# Tuning an antibody against a ribonuclease P protein

The target is the protein component of ribonuclease P, a transfer RNA processing enzyme, from Gammaproteobacteria. Its site combines loops with helix and strand residues and is rich in arginine and histidine.

Target sequence: MPWRVWGALRVNNQVKWGTEPSRNPVDACLPRQVRLRRAGDFRNLFARPAISVDACFAVRARRNGDQPARLGLAVSKKCARRAVDRNRIKRVVRESFRCRRHRLHGIDLVVVCRQRAVTLPNSRLFPSLTAHWKRLCATS

Starting antibody Fv: VH: QVQLVQSGAEVKKPGASVKVSCKASGYNLTEYAIHWVRQAPGQGLEWMGRILMAGGITKYAPRLQDRVTMTRDTSTSTVYMELSSLRSEDTAVYYCASTTNDNSYWGQGTTVTVSS VL: DVVMTQSPLSLPVTLGQPASISCKSSQSLLDSDSNKFLNWFQQRPGQSPRRLIYQISKRQPGVPDRFSGSGSGTDFTLKISRVEAEDVGVYYCLQQGPISLLFGQGTRLEIK

Predicted structure:
């Protein structure tokens, strides 16, 4: 299990987690330093098995030492043919991450969009992402 | 020039508390963790805990979690470590540190002496 | 419960001769990313620790090339190819996790 110490040993830990995304001022964009942008980072994360999967998303992750969490997005045309759908999914994932990223400290991650996500409203996507974040946090 | 500057030496009696500050200059700590590490005379380094500047999220070493509290003031780029119910075994130099893949910054150390 | 164990704990060395310090992790799995974040620190008398090596083998900027790190799995080594008088001090290995720092006991290097 590639995340063995992190995932398996933390299943029973209780992590207190806020129920709602933070309501930040309009200037609360994701900083550039918390985005995965290099092809090498994506290749490294895709060489690993997904560590959290549901109908909407698959998440791949690695430890980054003692650095802020970084987010990469993989929203292909195969997942969402229309650009407006891809942009909606990206925006939802980024907003969910922005609100909770400090609890993900030390982790680089890629969120892969699955086709089901496109058919669901945002009200269904946010709980899915929160569950993914909670599973990742349980290992810290 | 990046520095972590700590408050000065303290002499305390058993049962008292001490609060050590660590101020960053030339370095924006907003996205990073600050660790506290202590070193008793003639001994090695002991991790006490860390605080994330954003959100103030803490984690403490299990041996110390009942007695240590870490806080931060983002407006002054300062973190604080408070250790209560002091014992003679708490006599040590206390360091704050920020150690990432790219950078390793340590405060100058704060000597805390606990004696009757 | 991961413990980092250094050997030797005391290392007297003749000037100009090589030195080697071992650090072993009590529990190290090849599938653990945490072992990749192995560091070496030097602490000169009366000073704060200074990082020499990060990510097992990468030298911090300004660190002389006579310092090198290597290792994998549970076993890690710091080498000094030719010891100089300024190298006197205590050397620590450190495994840096996303939350905690795990230090070895330290190795005191002295000129004999």
């Amino acid at each position: 299990m590639p995340w063995r110490v992190w995932g398996a040993l933390r299943v029973n830990n209780q992590v207190k987690w806020g129920t709602e995304p933070s309501r930040n001022p309009v200037d609360a964009c994701l900083p550039r330093q918390v985005r995965l942008r290099r092809a090498g980072d994506f290749r490294n994360l895709f060489a690993r098995p997904a560590i959290s999967v549901d109908a909407c998303f698959a998440v791949r992750a690695r430890r980054n030492g003692d650095q802020p969490a970084r987010l990469g997005l993989a929203v292909s045309k195969k997942c969402a043919r229309r650009a407006v759908d891809r942009n909606r999914i990206k925006r939802v994932v980024r907003e969910s991450f922005r609100c909770r990223r400090h609890r993900l400290h030390g982790i680089d991650l890629v969120v892969v969009c699955r086709q089901r996500a496109v058919t669901l409203p945002n009200s269904r996507l946010f709980p899915s992402l929160t569950a993914h974040w909670k599973r990742l946090c349980a290992t810290s | 020039q990046v520095q972590l500057v700590q408050s000065g030496a303290e002499v305390k009696k058993p049962g008292a508390s001490v609060k050590v500050s660590c101020k960053a200059s030339g370095y924006n700590l907003t996205e990073y963790a600050i660790h506290w590490v202590r070193q008793a005379p003639g001994q090695g380094l002991e991790w006490m805990g860390r605080i994330l500047m954003a959100g103030g999220i803490t984690k403490y070493a299990p041996r110390l979690q009942d007695r240590v509290t870490m806080t931060r003031d983002t407006s002054t780029s300062t973190v604080y470590m408070e250790l209560s119910s002091l014992r003679s075994e708490d006599t040590a130099v206390y360091y704050c540190a920020s150690t990432t893949n790219d950078n390793s910054y340590w405060g100058q150390g704060t000597t805390v002496t606990v004696s009757s | 419960d991961v413990v980092m164990t250094q050997s030797p704990l005391s290392l007297p060395v003749t000037l100009g001769q090589p030195a080697s310090i071992s650090c072993k992790s009590s529990q190290s799995l090849l599938d653990s990313d945490s072992n990749k974040f192995l560091n070496w620190f030097q602490q000169r008398p009366g000073q704060s620790p200074r990082r020499l090596i990060y990510q097992i083998s990468k030298r911090q900027p300004g660190v002389p090339d006579r310092f090198s790190g290597s290792g994998s799995g549970t076993d890690f080594t710091l080498k000094i190819s030719r010891v100089e008088a300024e190298d006197v001090g205590v050397y620590y290995c450190l495994q840096q996790g996303p939350i905690s720092l795990l230090f070895g006991q330290g190795t005191r290097l002295e000129i004999k």

All structures here are computed, and each outcome reflects a predicted interface rather than a measured affinity. Numbering runs sequentially along each chain, without an antibody numbering scheme.

Initially, the heavy chain meets target Arg101, His102, Arg103 and His105, while both chains share the target stretch from Arg63 to Pro68. Each trial modifies the incumbent, the best design so far.

## Trial 1: heavy-chain Asp31 and Ile99

The heavy chain takes aspartate in place of Glu31 and isoleucine in place of Thr99, and predicted affinity falls. In CDR-H1, Asp31 keeps the salt bridge to target Arg101 and adds contact with target Pro68. In CDR-H3, position 99 still only grazes target Asp66. The pose shifts, but these contacts do not explain the loss.

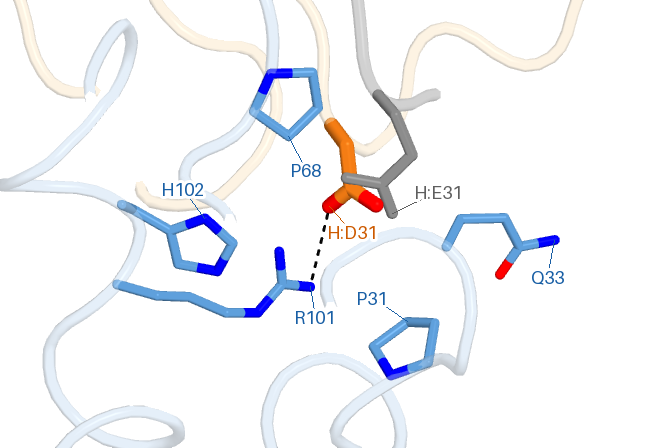
Aspartate in place of heavy-chain Glu31 near target Pro68 and Arg101, with the old side chain gray, the new orange and target residues blue. Throughout, dashed lines are the polar contacts of just the one model drawn; a bond that most other predictions lack is treated as absent in the text.

## Trial 2: heavy-chain Gly52 and light-chain Asn34

Glycine in place of heavy-chain Leu52 and asparagine in place of light-chain Ser34, versus the incumbent: a large predicted advantage to the incumbent. Previously, Leu52 rests against target His105 and Ser34 hydrogen-bonds to target Arg63; the variant cannot be placed reliably. Removing the leucine side chain may cost packing, though either replacement could be responsible.

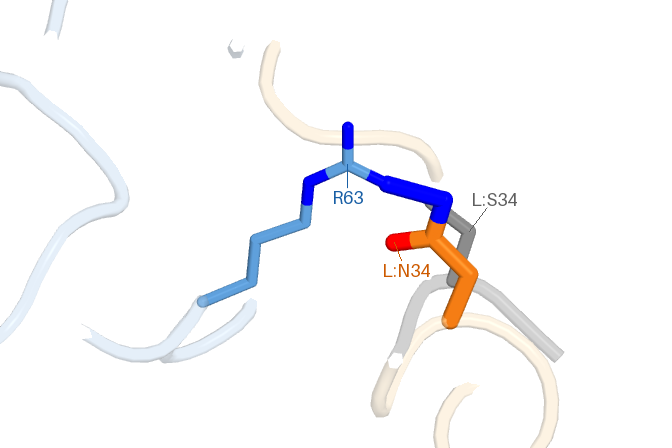
Asparagine in place of light-chain Ser34, with target Arg63.

## Trial 3: heavy-chain His32, Met33 and Leu57

Histidine in place of Tyr32, methionine in place of Ala33 and leucine in place of Ile57, all heavy-chain, leave predicted binding on par with the incumbent. His32 loses tyrosine's contact with target Pro68, while Met33 reaches more firmly onto target Asp66 and His105. Leu57 keeps contact with target His102 and Arg103. Gains and losses may cancel, and the incumbent stays.

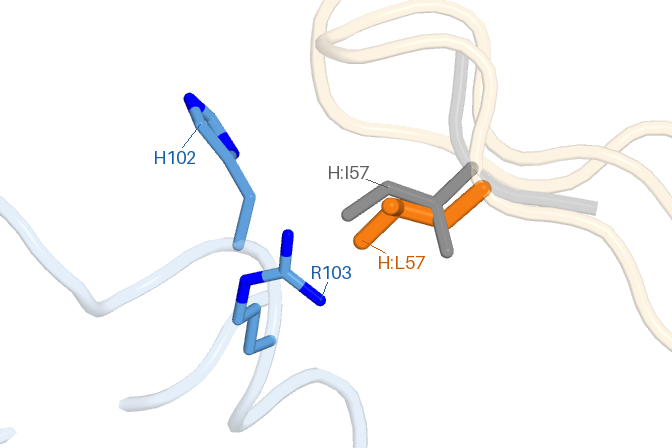
Leucine in place of heavy-chain Ile57, with target His102 and Arg103.

## Trial 4: heavy-chain Lys33 and Gly54

Putting lysine in place of heavy-chain Ala33 and glycine in place of heavy-chain Ala54 greatly weakens predicted binding. Beforehand, Ala33 skims target Asp66 and His105, and Ala54 lies against target His102. No dependable pose emerges afterward. Lysine may be too long or too positive here, or glycine may sacrifice useful packing.

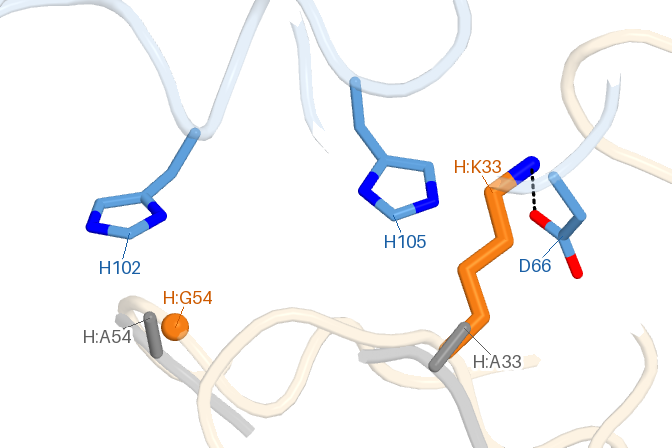
Lysine and glycine in place of heavy-chain Ala33 and Ala54, with target Asp66, His102 and His105.

## Trial 5: heavy-chain His31 and light-chain Leu31

Histidine in place of heavy-chain Glu31, with leucine in place of light-chain Asp31, is a step backward in modelled binding. Leu31 gains contact with target Arg62 and Arg63, but His31 loses the salt bridge to target Arg101, and heavy-chain Asn101 releases target Asn64 and Gln67. The missing charge pair is a plausible cause.

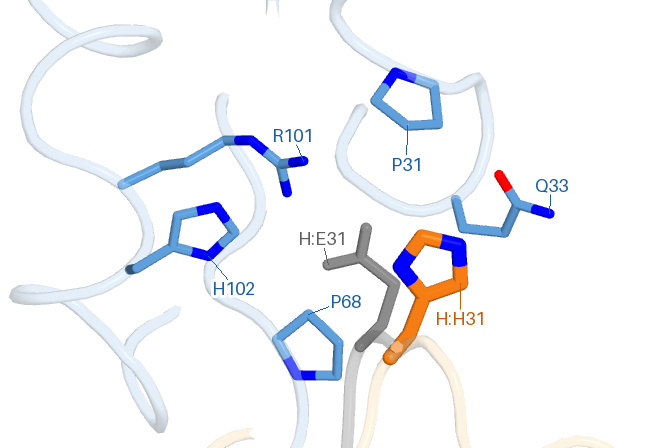
Histidine in place of heavy-chain Glu31, with target Pro68 and Arg101.

## Trial 6: heavy-chain Tyr101, light-chain His97 and Pro99

With tyrosine in place of heavy-chain Asn101, histidine in place of light-chain Gly97 and proline in place of light-chain Ile99, predicted affinity holds steady. Tyr101 still meets target Gln67 but drops the hydrogen bond to target Asn64's backbone. His97 takes over from light-chain Pro98 against target Arg63, and Pro99 makes no lasting contact. This apparently even trade is not carried forward.

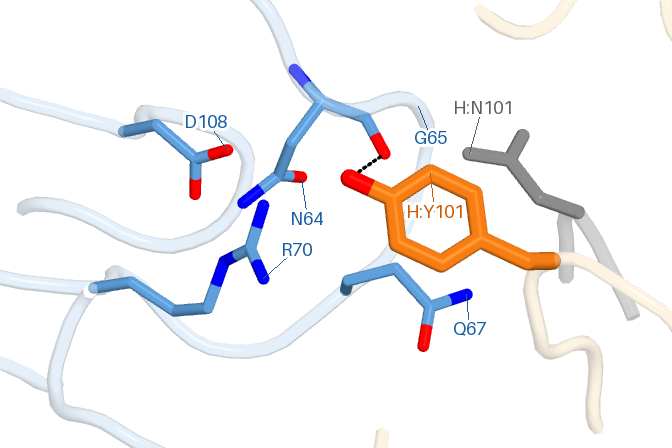
Tyrosine in place of heavy-chain Asn101, with target Asn64 and Gln67.

## Trial 7: heavy-chain Val100

Valine in place of heavy-chain Thr100, versus the incumbent: predicted binding favors the variant, which becomes the incumbent. Exchanging a hydroxyl for a methyl leaves this CDR-H3 residue only brushing target Gln67. However, the pose shifts, and heavy-chain Thr99 and Asn101 gain backbone hydrogen bonds to that glutamine, while Asn101 gives up its earlier contacts. The benefit is probably indirect, through how the loop sits.

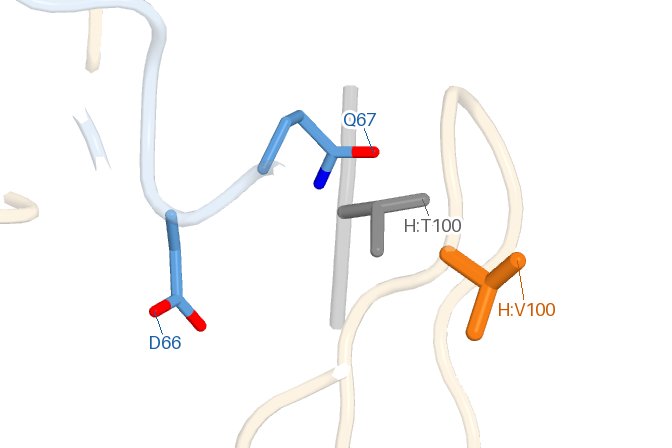
Valine in place of heavy-chain Thr100, with target Asp66 and Gln67.

## Trial 8: light-chain Leu37

Leucine in place of light-chain Phe37 is predicted to make the binder inferior to the incumbent. The CDR-L1 ring covers target Arg63, Asn64 and Gly65, whereas leucine scarcely reaches Gly65. Light-chain Asp31 and Asp33 also lose interactions with target Arg63. A broad, flat ring seems to suit this stretch better than a smaller branched group.

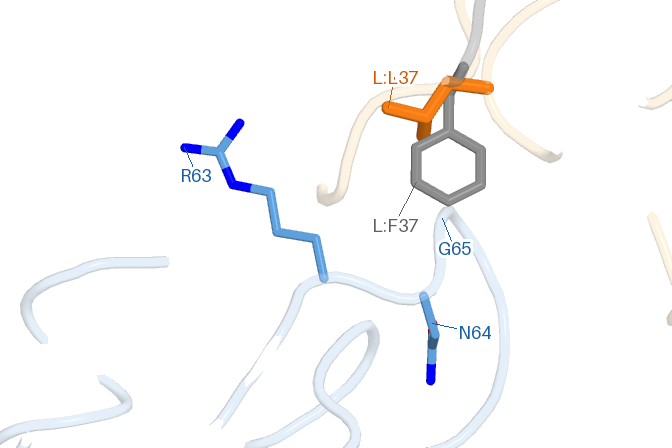
Leucine in place of light-chain Phe37, with target Arg63, Asn64 and Gly65.

## Trial 9: heavy-chain Arg52, Phe57 and Leu100

In the heavy chain, arginine in place of Leu52, phenylalanine in place of Ile57 and leucine in place of Val100 sharply weaken computed binding. Leu52 and Ile57 of CDR-H2 previously cover target His102, Arg103 and His105; the variant has no trustworthy pose. Added bulk and positive charge may suit this basic patch poorly, but no replacement is isolated.

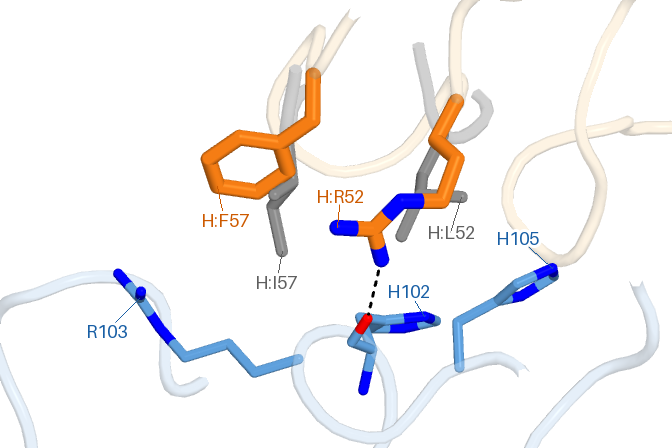
Arginine and phenylalanine in place of heavy-chain Leu52 and Ile57, with target His102, Arg103 and His105.

## Trial 10: heavy-chain Asp31 and light-chain Ser99

Aspartate in place of heavy-chain Glu31, with serine in place of light-chain Ile99, is neither a predicted gain nor a loss, so the incumbent stays. Either acid touches target Pro68 and pairs with target Arg101, and neither residue at light-chain 99 makes steady contact. This hints that heavy-chain Ile99 is the liability in trial 1, although the backgrounds differ.

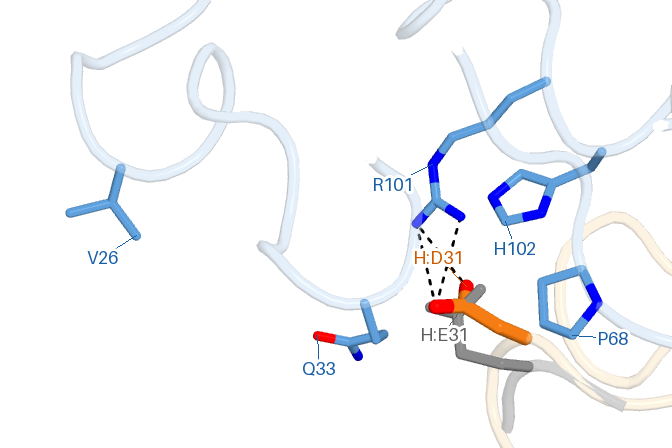
Aspartate in place of heavy-chain Glu31, with target Pro68, Arg101 and His102.

## Trial 11: light-chain Tyr33 and Leu96

The light chain takes tyrosine in place of Asp33 and leucine in place of Gln96, and expected affinity stays about level. Tyr33 forfeits a salt bridge to target Arg48 and a hydrogen bond to target Arg63's backbone, yet still lies against target Arg62 and Arg63. Leu96 retains target Gly65 but loses Asp66. Aromatic contact with the arginines may compensate; neither replacement is kept.

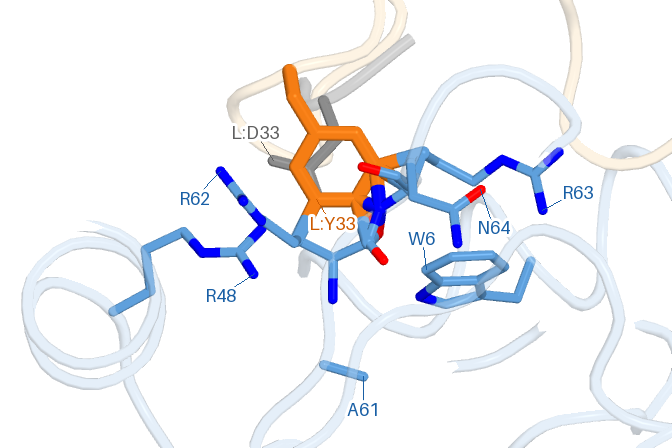
Tyrosine in place of light-chain Asp33 near target Arg48, Arg62 and Arg63, with the old binder overlaid on the new pose.

## Trial 12: light-chain Ile96 and Trp101

Isoleucine in place of light-chain Gln96 and tryptophan in place of light-chain Leu101, versus the incumbent: predicted advantage to the variant, and both carry forward. In CDR-L3, Ile96 preserves contact with target Gly65 and Asp66, while Trp101 just reaches Asp66, where leucine has no steady contact. The pair may fill space around this loop better, despite light-chain Asp31 and Asp33 losing interactions with target Arg63.

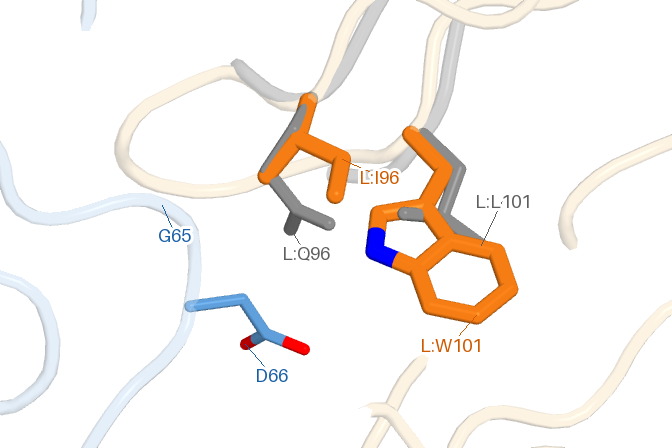
Isoleucine and tryptophan in place of light-chain Gln96 and Leu101, with target Gly65 and Asp66.

## Trial 13: heavy-chain Trp57 and light-chain Trp98

Tryptophan in place of both heavy-chain Ile57 and light-chain Pro98 makes predicted binding far inferior to the incumbent's. Trp57 still meets target His102 and Arg103. Trp98 keeps target Arg63, leaves Trp6 and reaches Ile107, Thr139 and Ser140, hydrogen-bonding to the last. These richer contacts do not explain the decline; the large rings may force a less favorable pose.

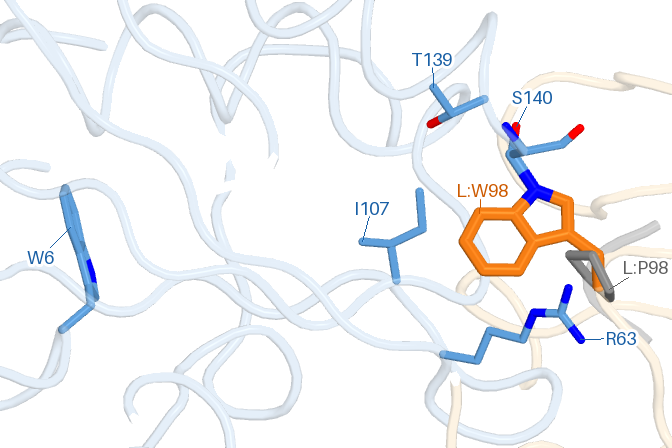
Tryptophan in place of light-chain Pro98, with target Arg63, Ile107, Thr139 and Ser140.

## Trial 14: heavy-chain Asp31 and Ile52, light-chain Glu31

Aspartate in place of heavy-chain Glu31, isoleucine in place of heavy-chain Leu52 and glutamate in place of light-chain Asp31 strengthen predicted binding, and all are kept. Heavy-chain Asp31 retains the salt bridge to target Arg101 and trades target Gln33 for His102. Ile52 leaves target His102 but holds His105, now joined by heavy-chain Ala33. Light-chain Glu31 loses aspartate's salt bridge to target Arg48. The fit may improve overall, but no single replacement earns the credit.

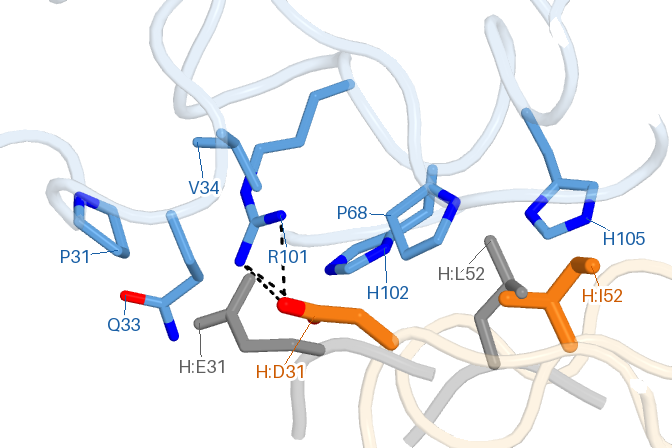
Aspartate and isoleucine in place of heavy-chain Glu31 and Leu52, with target Arg101, His102 and His105.

## Trial 15: heavy-chain Val52

Valine in place of heavy-chain Ile52 is neither a gain nor a loss in modelled binding. Valine maintains contact with target His105 and adds His102 as the pose shifts, suggesting that a smaller branched side chain suffices. The incumbent keeps isoleucine.

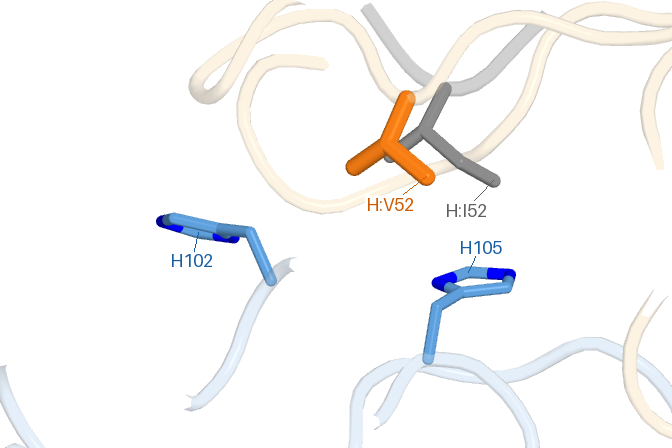
Valine in place of heavy-chain Ile52, with target His102 and His105.

## Trial 16: heavy-chain Arg32 and Pro55, light-chain Met96

With arginine in place of heavy-chain Tyr32, proline in place of heavy-chain Gly55 and methionine in place of light-chain Ile96, predicted affinity falls. Arg32 keeps target Pro68 and adds a hydrogen bond to target Gln67. Pro55 settles against target His102 as heavy-chain Ala54 leaves it. Met96 loses target Asp66 and only grazes Gly65. The lost packing may outweigh the additions.

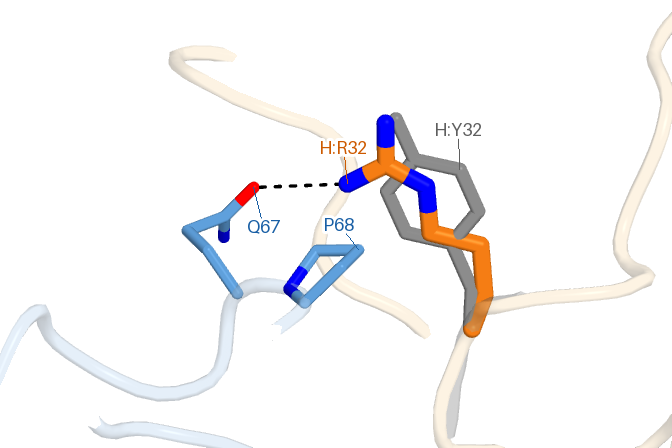
Arginine in place of heavy-chain Tyr32 near target Gln67 and Pro68, with the old binder overlaid on the new pose.

## The final design and what the target wants

The best design comes from trial 14 and is predicted to bind far better than the start. It carries heavy-chain Asp31, Ile52 and Val100, and light-chain Glu31, Ile96 and Trp101.

Final sequence: VH: QVQLVQSGAEVKKPGASVKVSCKASGYNLTDYAIHWVRQAPGQGLEWMGRIIMAGGITKYAPRLQDRVTMTRDTSTSTVYMELSSLRSEDTAVYYCASTVNDNSYWGQGTTVTVSS VL: DVVMTQSPLSLPVTLGQPASISCKSSQSLLESDSNKFLNWFQQRPGQSPRRLIYQISKRQPGVPDRFSGSGSGTDFTLKISRVEAEDVGVYYCLQIGPISWLFGQGTRLEIK

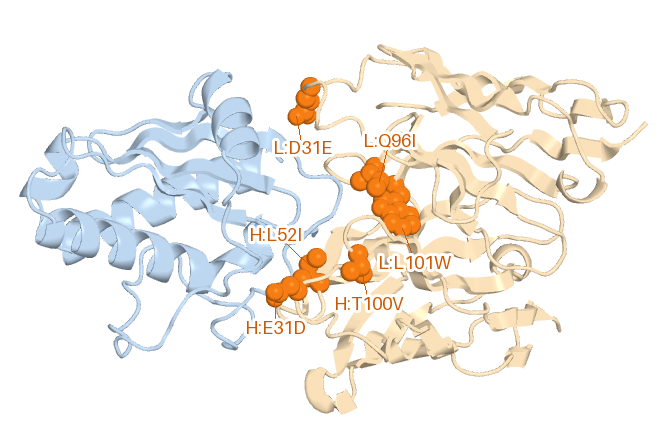
The final complex, with the target pale blue, the binder pale orange and side chains differing from the start as orange spheres.

Around target Arg101 to His105, the predictions favor an acid at heavy-chain 31 for the salt bridge, branched aliphatic side chains at heavy-chain 52 and 57, and a compact alanine at heavy-chain 54.

Along target Arg63 to Pro68, they favor the ring of light-chain Phe37, light-chain Ile96 together with Trp101, and heavy-chain Val100, whose neighbors make backbone hydrogen bonds to target Gln67. Heavy-chain Tyr32 covers target Pro68, and heavy-chain His35, never varied, hydrogen-bonds to target Asp66.

The predictions disfavor leucine at light-chain 37. On the weaker evidence of combined replacements, they also discourage removing the acid at heavy-chain 31, glycine at heavy-chain 52 or 54, positive charge at heavy-chain 33 or 52, and paired tryptophans at heavy-chain 57 and light-chain 98.